Design review of a minibinder against a peptidoglycan recognition protein

This site asks a binder to satisfy two kinds of chemistry at once: strands whose backbones need hydrogen-bond partners, and hydrophobic side chains that need cover despite the charged residues around them. The target is a peptidoglycan recognition protein family member from Pseudomonadota, possibly a single domain of it, and the binder has 93 residues. All structures and effects here come from comparing computed models, and none is measured.

Target sequence: MPNGAHFLIDKDGTIYQTASLSRVTNHVGKLQSRCIRTLKCSPTDLQAARRAYKAGPTAFHRHESQKTFPDRYPSNSDSIGIELVGMYYMDEKTGEPVYESATDEQNASLRWLIRELSETLDVQMSEVYRHPEVGRKNATEASTARWE

Starting binder: DFFEKLSKAIKEVLKTGEPKTVVVETKDGRKIEVKAEPFKTKKGRPRVDLVVVDEDLEDELQQEFSKPSSNSIIIHIDPKKRKVKQDLGVELP

Each step modifies the baseline, the best design up to that point. Target residues are always introduced as such, and all others belong to the binder.

Step 1 makes K27M/F65K, and the variant is predicted to bind less tightly than the baseline. M27 rests against target Y88 much as the lysine does. In helix 2, however, F65 lies against target G4, whereas K65 only grazes target K137. Losing the aromatic ring is the likelier cause, though the substitutions are not tested separately. Neither is kept.

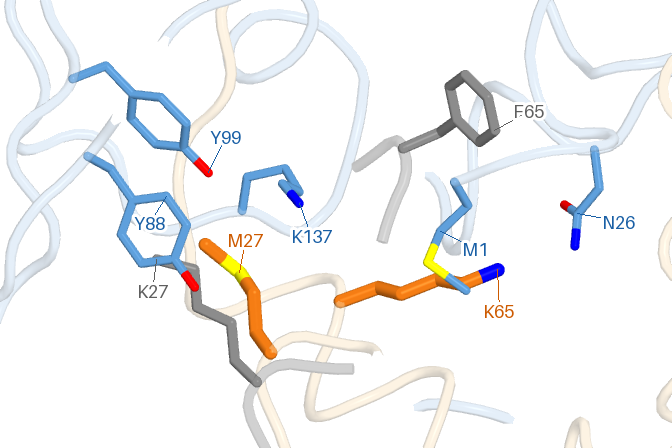
F65K and K27M near target M1, N26, Y88, Y99 and K137, with the old binder overlaid on the new pose, old side chains gray, new ones orange and target residues blue. Dashes in these pictures mark polar contacts in a single prediction; only those that persist from model to model count as bonds in the text.

Step 2 introduces E58K/P68V/E91F, and there is reason to expect much stronger binding. E91 in strand 5 hardly reaches target W112, but F91 nestles among target F7, I15, Q17 and W112 and pairs with the backbone of target I15. V68 gives up proline's contacts with target Y88 and Y99 for a backbone hydrogen bond to target G86, while K58 has no lasting partner. The pose shifts, and K43 forms salt bridges with target E116 and E119. An aromatic ring plausibly suits this hydrophobic patch better than a carboxylate, but the credit belongs to the set. All three enter the baseline.

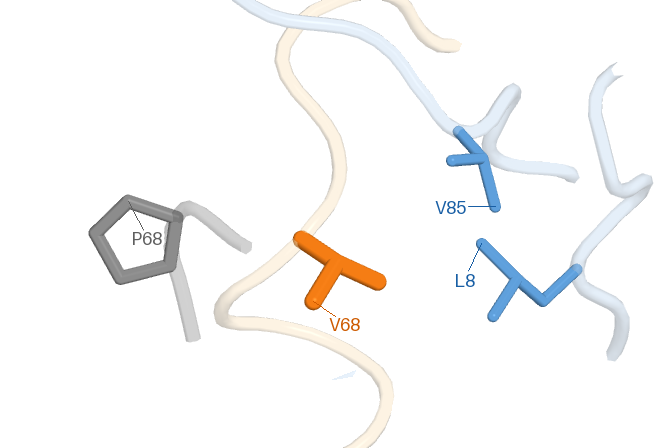
P68V near target L8 and V85, with the old binder overlaid on the new pose.

In step 3, the predicted effect of H76L is a reduction in binding. H76 in strand 4 sits against target F69, P74, D78 and E127, pairing with the backbone of the last. Leucine instead pairs with target I80 and settles among target I82, I114, L117 and V128 as the pose moves. Its preference for burial may pull the strand out of register. Histidine stays.

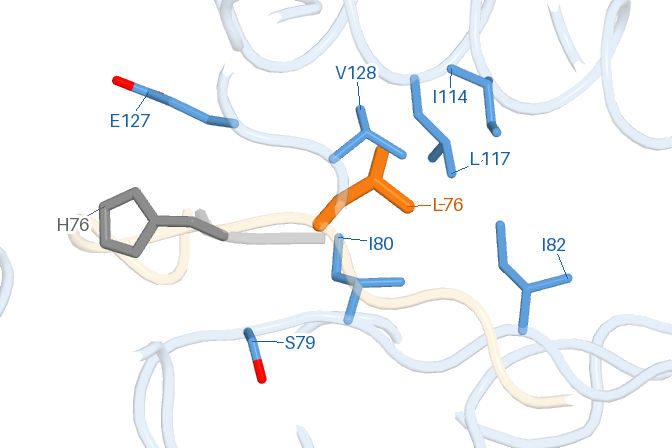
H76L with target S79, I80, I82, I114, L117, E127 and V128.

Step 4 tries Q86H/V90Y, and this variant is expected to bind far less tightly than the baseline. H86 loses the backbone hydrogen bond that Q86 makes to target Q17, and position 90 moves from target Y16 to target Q17. R45 also leaves target W112. The bulky tyrosine may displace strand 5, although histidine could contribute. Both are dropped.

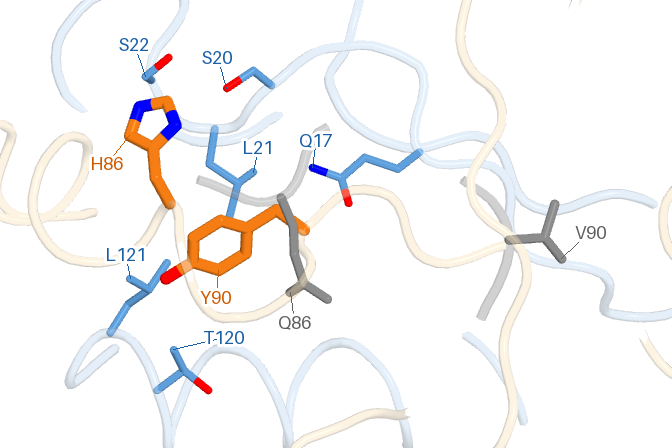
V90Y and Q86H near target Q17, S20, L21, S22, T120 and L121, with the old binder overlaid on the new pose.

Step 5 makes V90L/P93T, and much weaker binding is expected. L90 still touches target Y16 and adds backbone pairing with target Q17, but T93 loses proline's contact with target W112. The K43 salt bridges and the contact between R45 and target W112 also disappear, suggesting that new pairing cannot repay the disruption along this target helix. The baseline stands.

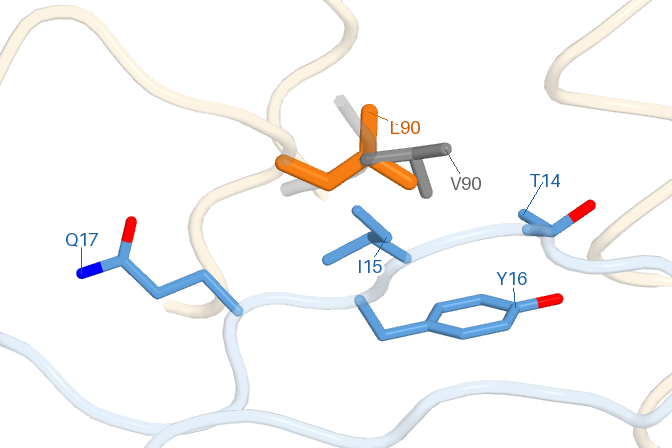
V90L with target T14, I15, Y16 and Q17.

In step 6, the modelled effect of I10R/I75M is a large reduction in binding. I10 in helix 1 lies against target Y16, whereas R10 merely brushes target T14. M75 keeps its pairing with target I80, leaves target I82 and reaches target I114, L117 and S118. Either the new charge or the longer buried side chain could be responsible, and neither is retained.

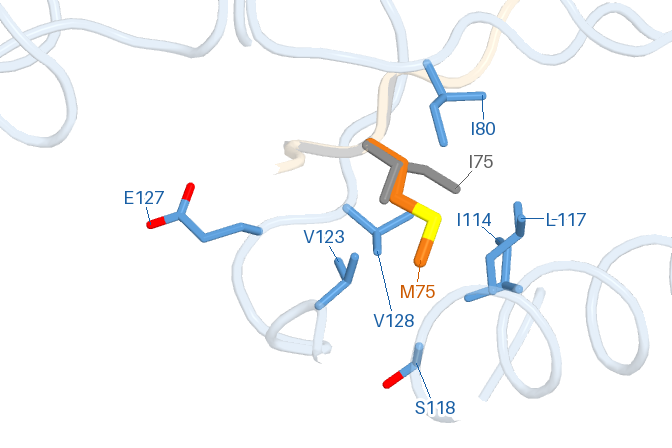
I75M with target I80, I114, L117, S118, V123, E127 and V128.

Step 7 is F65W, which taken alone is predicted to bind far less tightly than the baseline. In the current pose, F65 fits against target L8, Y16 and T18. Tryptophan keeps target L8 and T18 but loses target Y16, and R45 and R47 lose contacts elsewhere. The larger ring probably fits this space poorly, and phenylalanine remains.

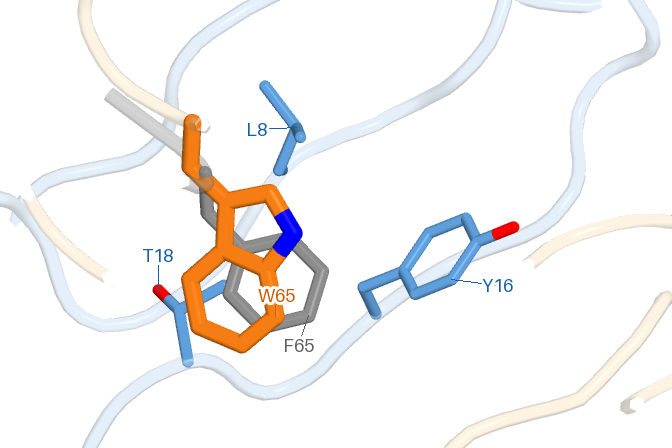
F65W with target L8, Y16 and T18.

Step 8 brings N71Q/Q86G, and there is reason to expect stronger binding. Q71 preserves asparagine's hydrogen bonds to the backbones of target L84, E100 and A142, while its packing moves from target L84 to target E141. Position 86 switches its backbone hydrogen bond from target Q17 to target S20, and V84 gains target L121. Glutamine's reach or glycine's flexibility could explain the gain. Both join the baseline.

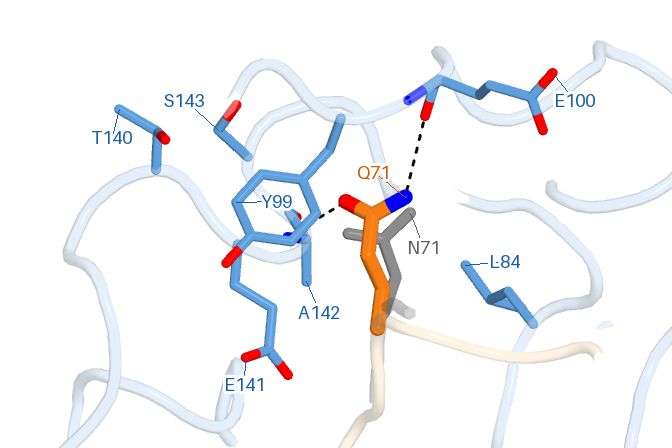
N71Q with target L84, Y99, E100, T140, E141, A142 and S143.

In step 9, the computed effect of I73S/H76N is a large reduction in binding. Both positions keep their backbone pairing, but serine gives up the pocket that I73 fills between target L110, R130 and W147. N76 retains target F69 and P74 while no longer packing against target D78 and E127. Pairing apparently needs the support of well-fitted side chains. Both substitutions are discarded.

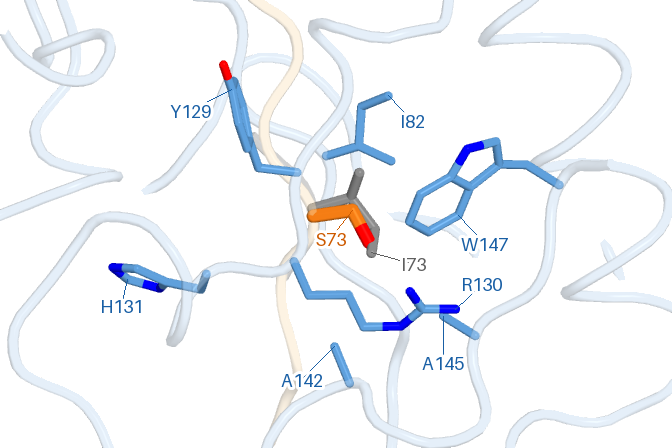
I73S with target I82, Y129, R130, H131, A142, A145 and W147.

Step 10 combines H76Y/G86I/F91E, and the variant is modelled to bind far less tightly than the baseline. Y76 keeps most of histidine's contacts, and I86 exchanges the hydrogen bond to target S20 for packing against target L21, T120 and L121. E91 loses the phenylalanine's hold on target I15, Q17 and W112. That loss is the leading suspect and agrees with step 2, though it is not isolated. None is kept.

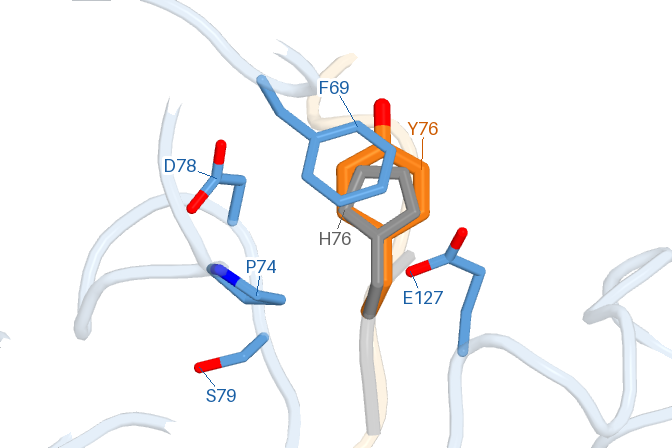
H76Y with target F69, P74, D78, S79 and E127.

Step 11 makes Q63I, which is expected to leave binding about the same. Both side chains lean on target P2, so this contact near the target's amino terminus seems indifferent to polarity. The baseline keeps glutamine.

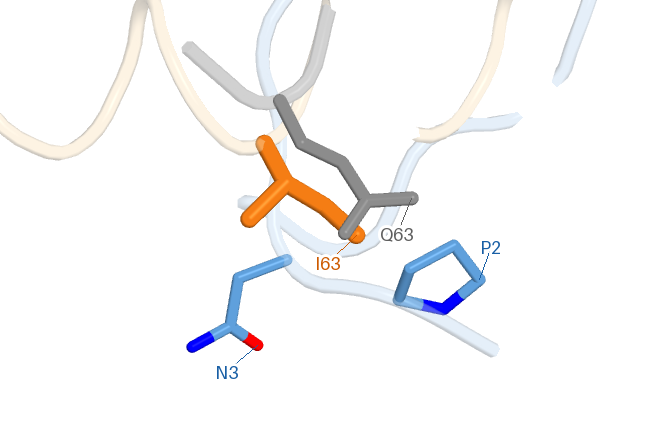
Q63I with target P2 and N3.

In step 12, the predicted effect of R45E/P93D is a large reduction in binding. R45 and P93 both lie against target W112, and the proline also touches target I15. E45 finds no stable partner, and D93 only skims target S20. Carboxylates probably cover the indole poorly and may be repelled by nearby target E116 and E119. Neither is carried forward.

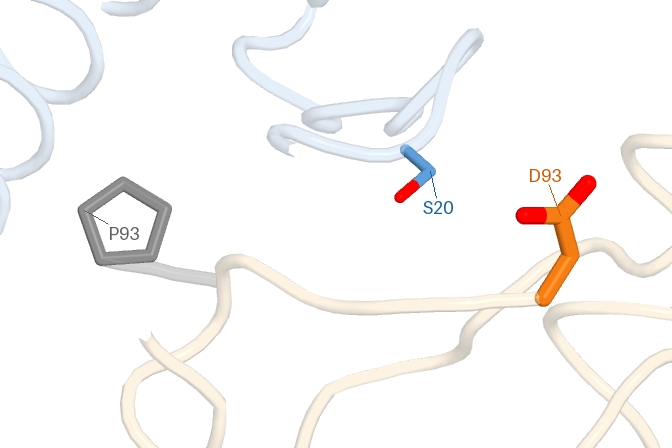
P93D near target S20, with the old binder overlaid on the new pose.

Step 13 tests I10R alone, and the variant is expected to bind far less tightly than the baseline. Arginine leaves target Y16 without finding another partner, while K43, R45 and R47 each lose a contact. A long, charged side chain here seems to disturb the wider interface, which could also account for step 6. It is not adopted.

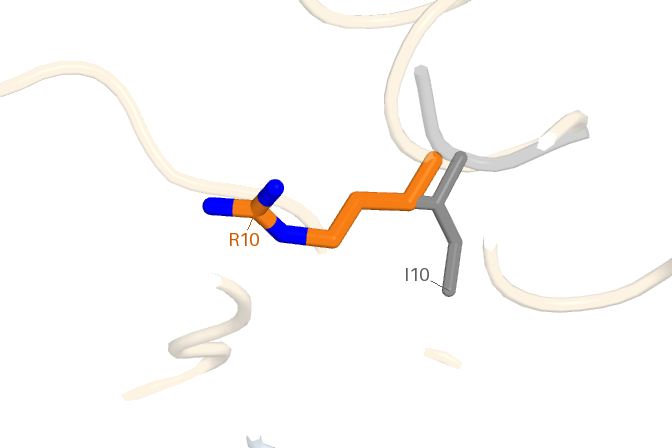
I10R with the old binder overlaid on the new pose and no target residue close enough to draw.

Step 14 makes Q71E, and binding is expected to be neither stronger nor weaker. Glutamate has nearly the same shape, and it keeps the pairing with target L84 and the packing against target Y99, E141 and A142. It loses the hydrogen bond to the backbone of target E100, while S69 gains one to target E83. Shape may matter more than charge here. Q71 stays.

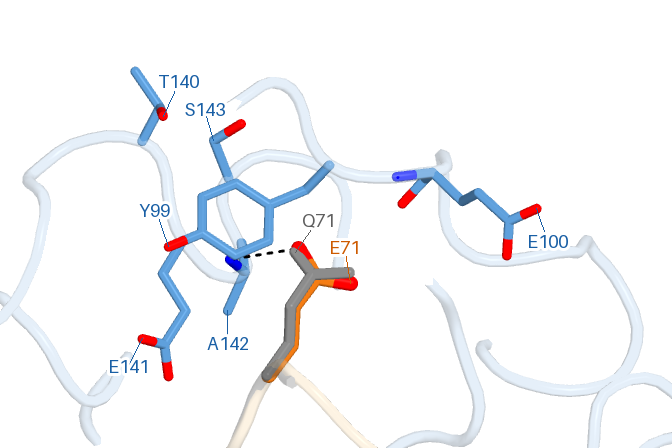
Q71E with target Y99, E100, T140, E141, A142 and S143.

In step 15, the modelled effect of L88R is a large reduction in binding. Leucine rests on target T18, whereas arginine makes no persistent contact, and the hydrogen bonds from R47 to target Q17 and from Q62 to target R23 disappear. The loop before strand 5 probably needs a nonpolar anchor. L88 remains.

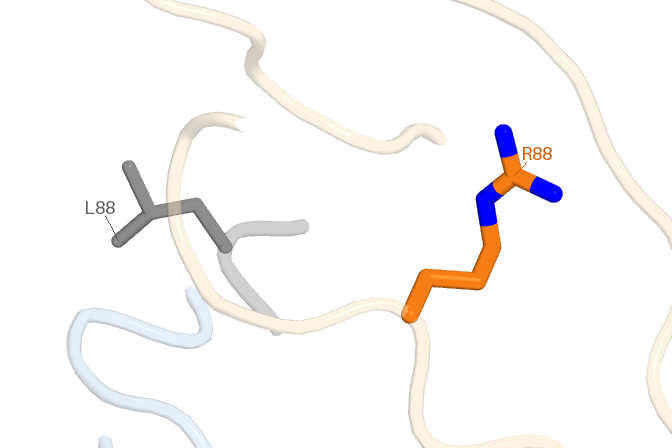
L88R with the old binder overlaid on the new pose and no target residue close enough to draw.

Step 16 is I10A, which taken alone is predicted to bind more tightly than the baseline. Alanine gives up the contact with target Y16, and F91 no longer touches target Q17, so the contacts do not explain the gain. The result does suggest that arginine's penalty comes from its bulk or charge rather than from the missing isoleucine. A10 is kept.

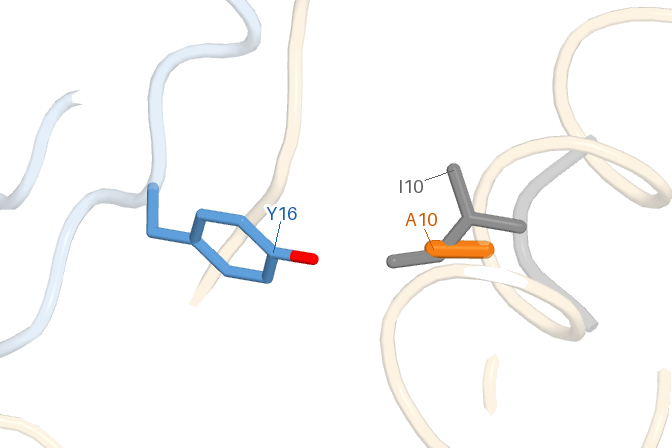
I10A with target Y16.

The best design carries I10A/E58K/P68V/N71Q/Q86G/E91F. It is predicted to bind far more strongly than the starting binder, and its interface is modelled with confidence.

Final binder: DFFEKLSKAAKEVLKTGEPKTVVVETKDGRKIEVKAEPFKTKKGRPRVDLVVVDEDLKDELQQEFSKVSSQSIIIHIDPKKRKVKGDLGVFLP

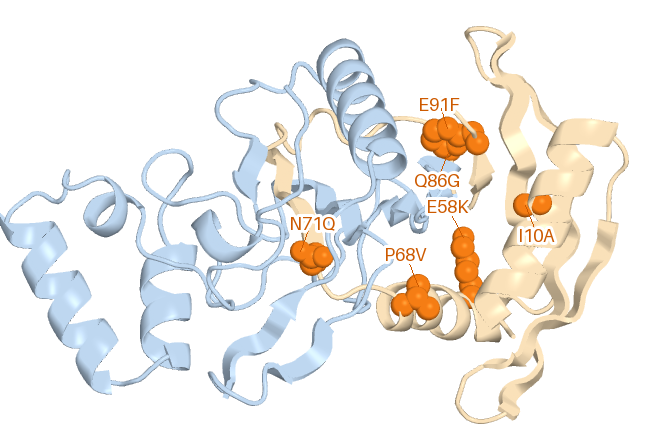
The whole final complex, with the target pale blue, the binder pale orange and side chains that differ from the start as orange spheres.

The predictions favor a binder whose residues 71 to 77 pair with the target backbone on both sides, along target D78 to L84 and target E127 to H131. This segment does best with isoleucines at 73 and 75 in hydrophobic pockets and histidine at 76, while position 71 accepts glutamine or glutamate. A second anchor surrounds target I15 and W112, where the favored designs place an aromatic F91, a compact P93 and the long side chain of R45, with K43 meeting the neighboring acids. Elsewhere they have phenylalanine at 65, valine at 68 and 90, glycine at 86, leucine at 88 and a small alanine at 10.

The predictions argue against arginine at 10 or 88, tryptophan at 65 and leucine at 76. Less directly, because these substitutions come in combinations, they also disfavor acids facing target W112, a small polar residue at 73 and larger side chains at 90.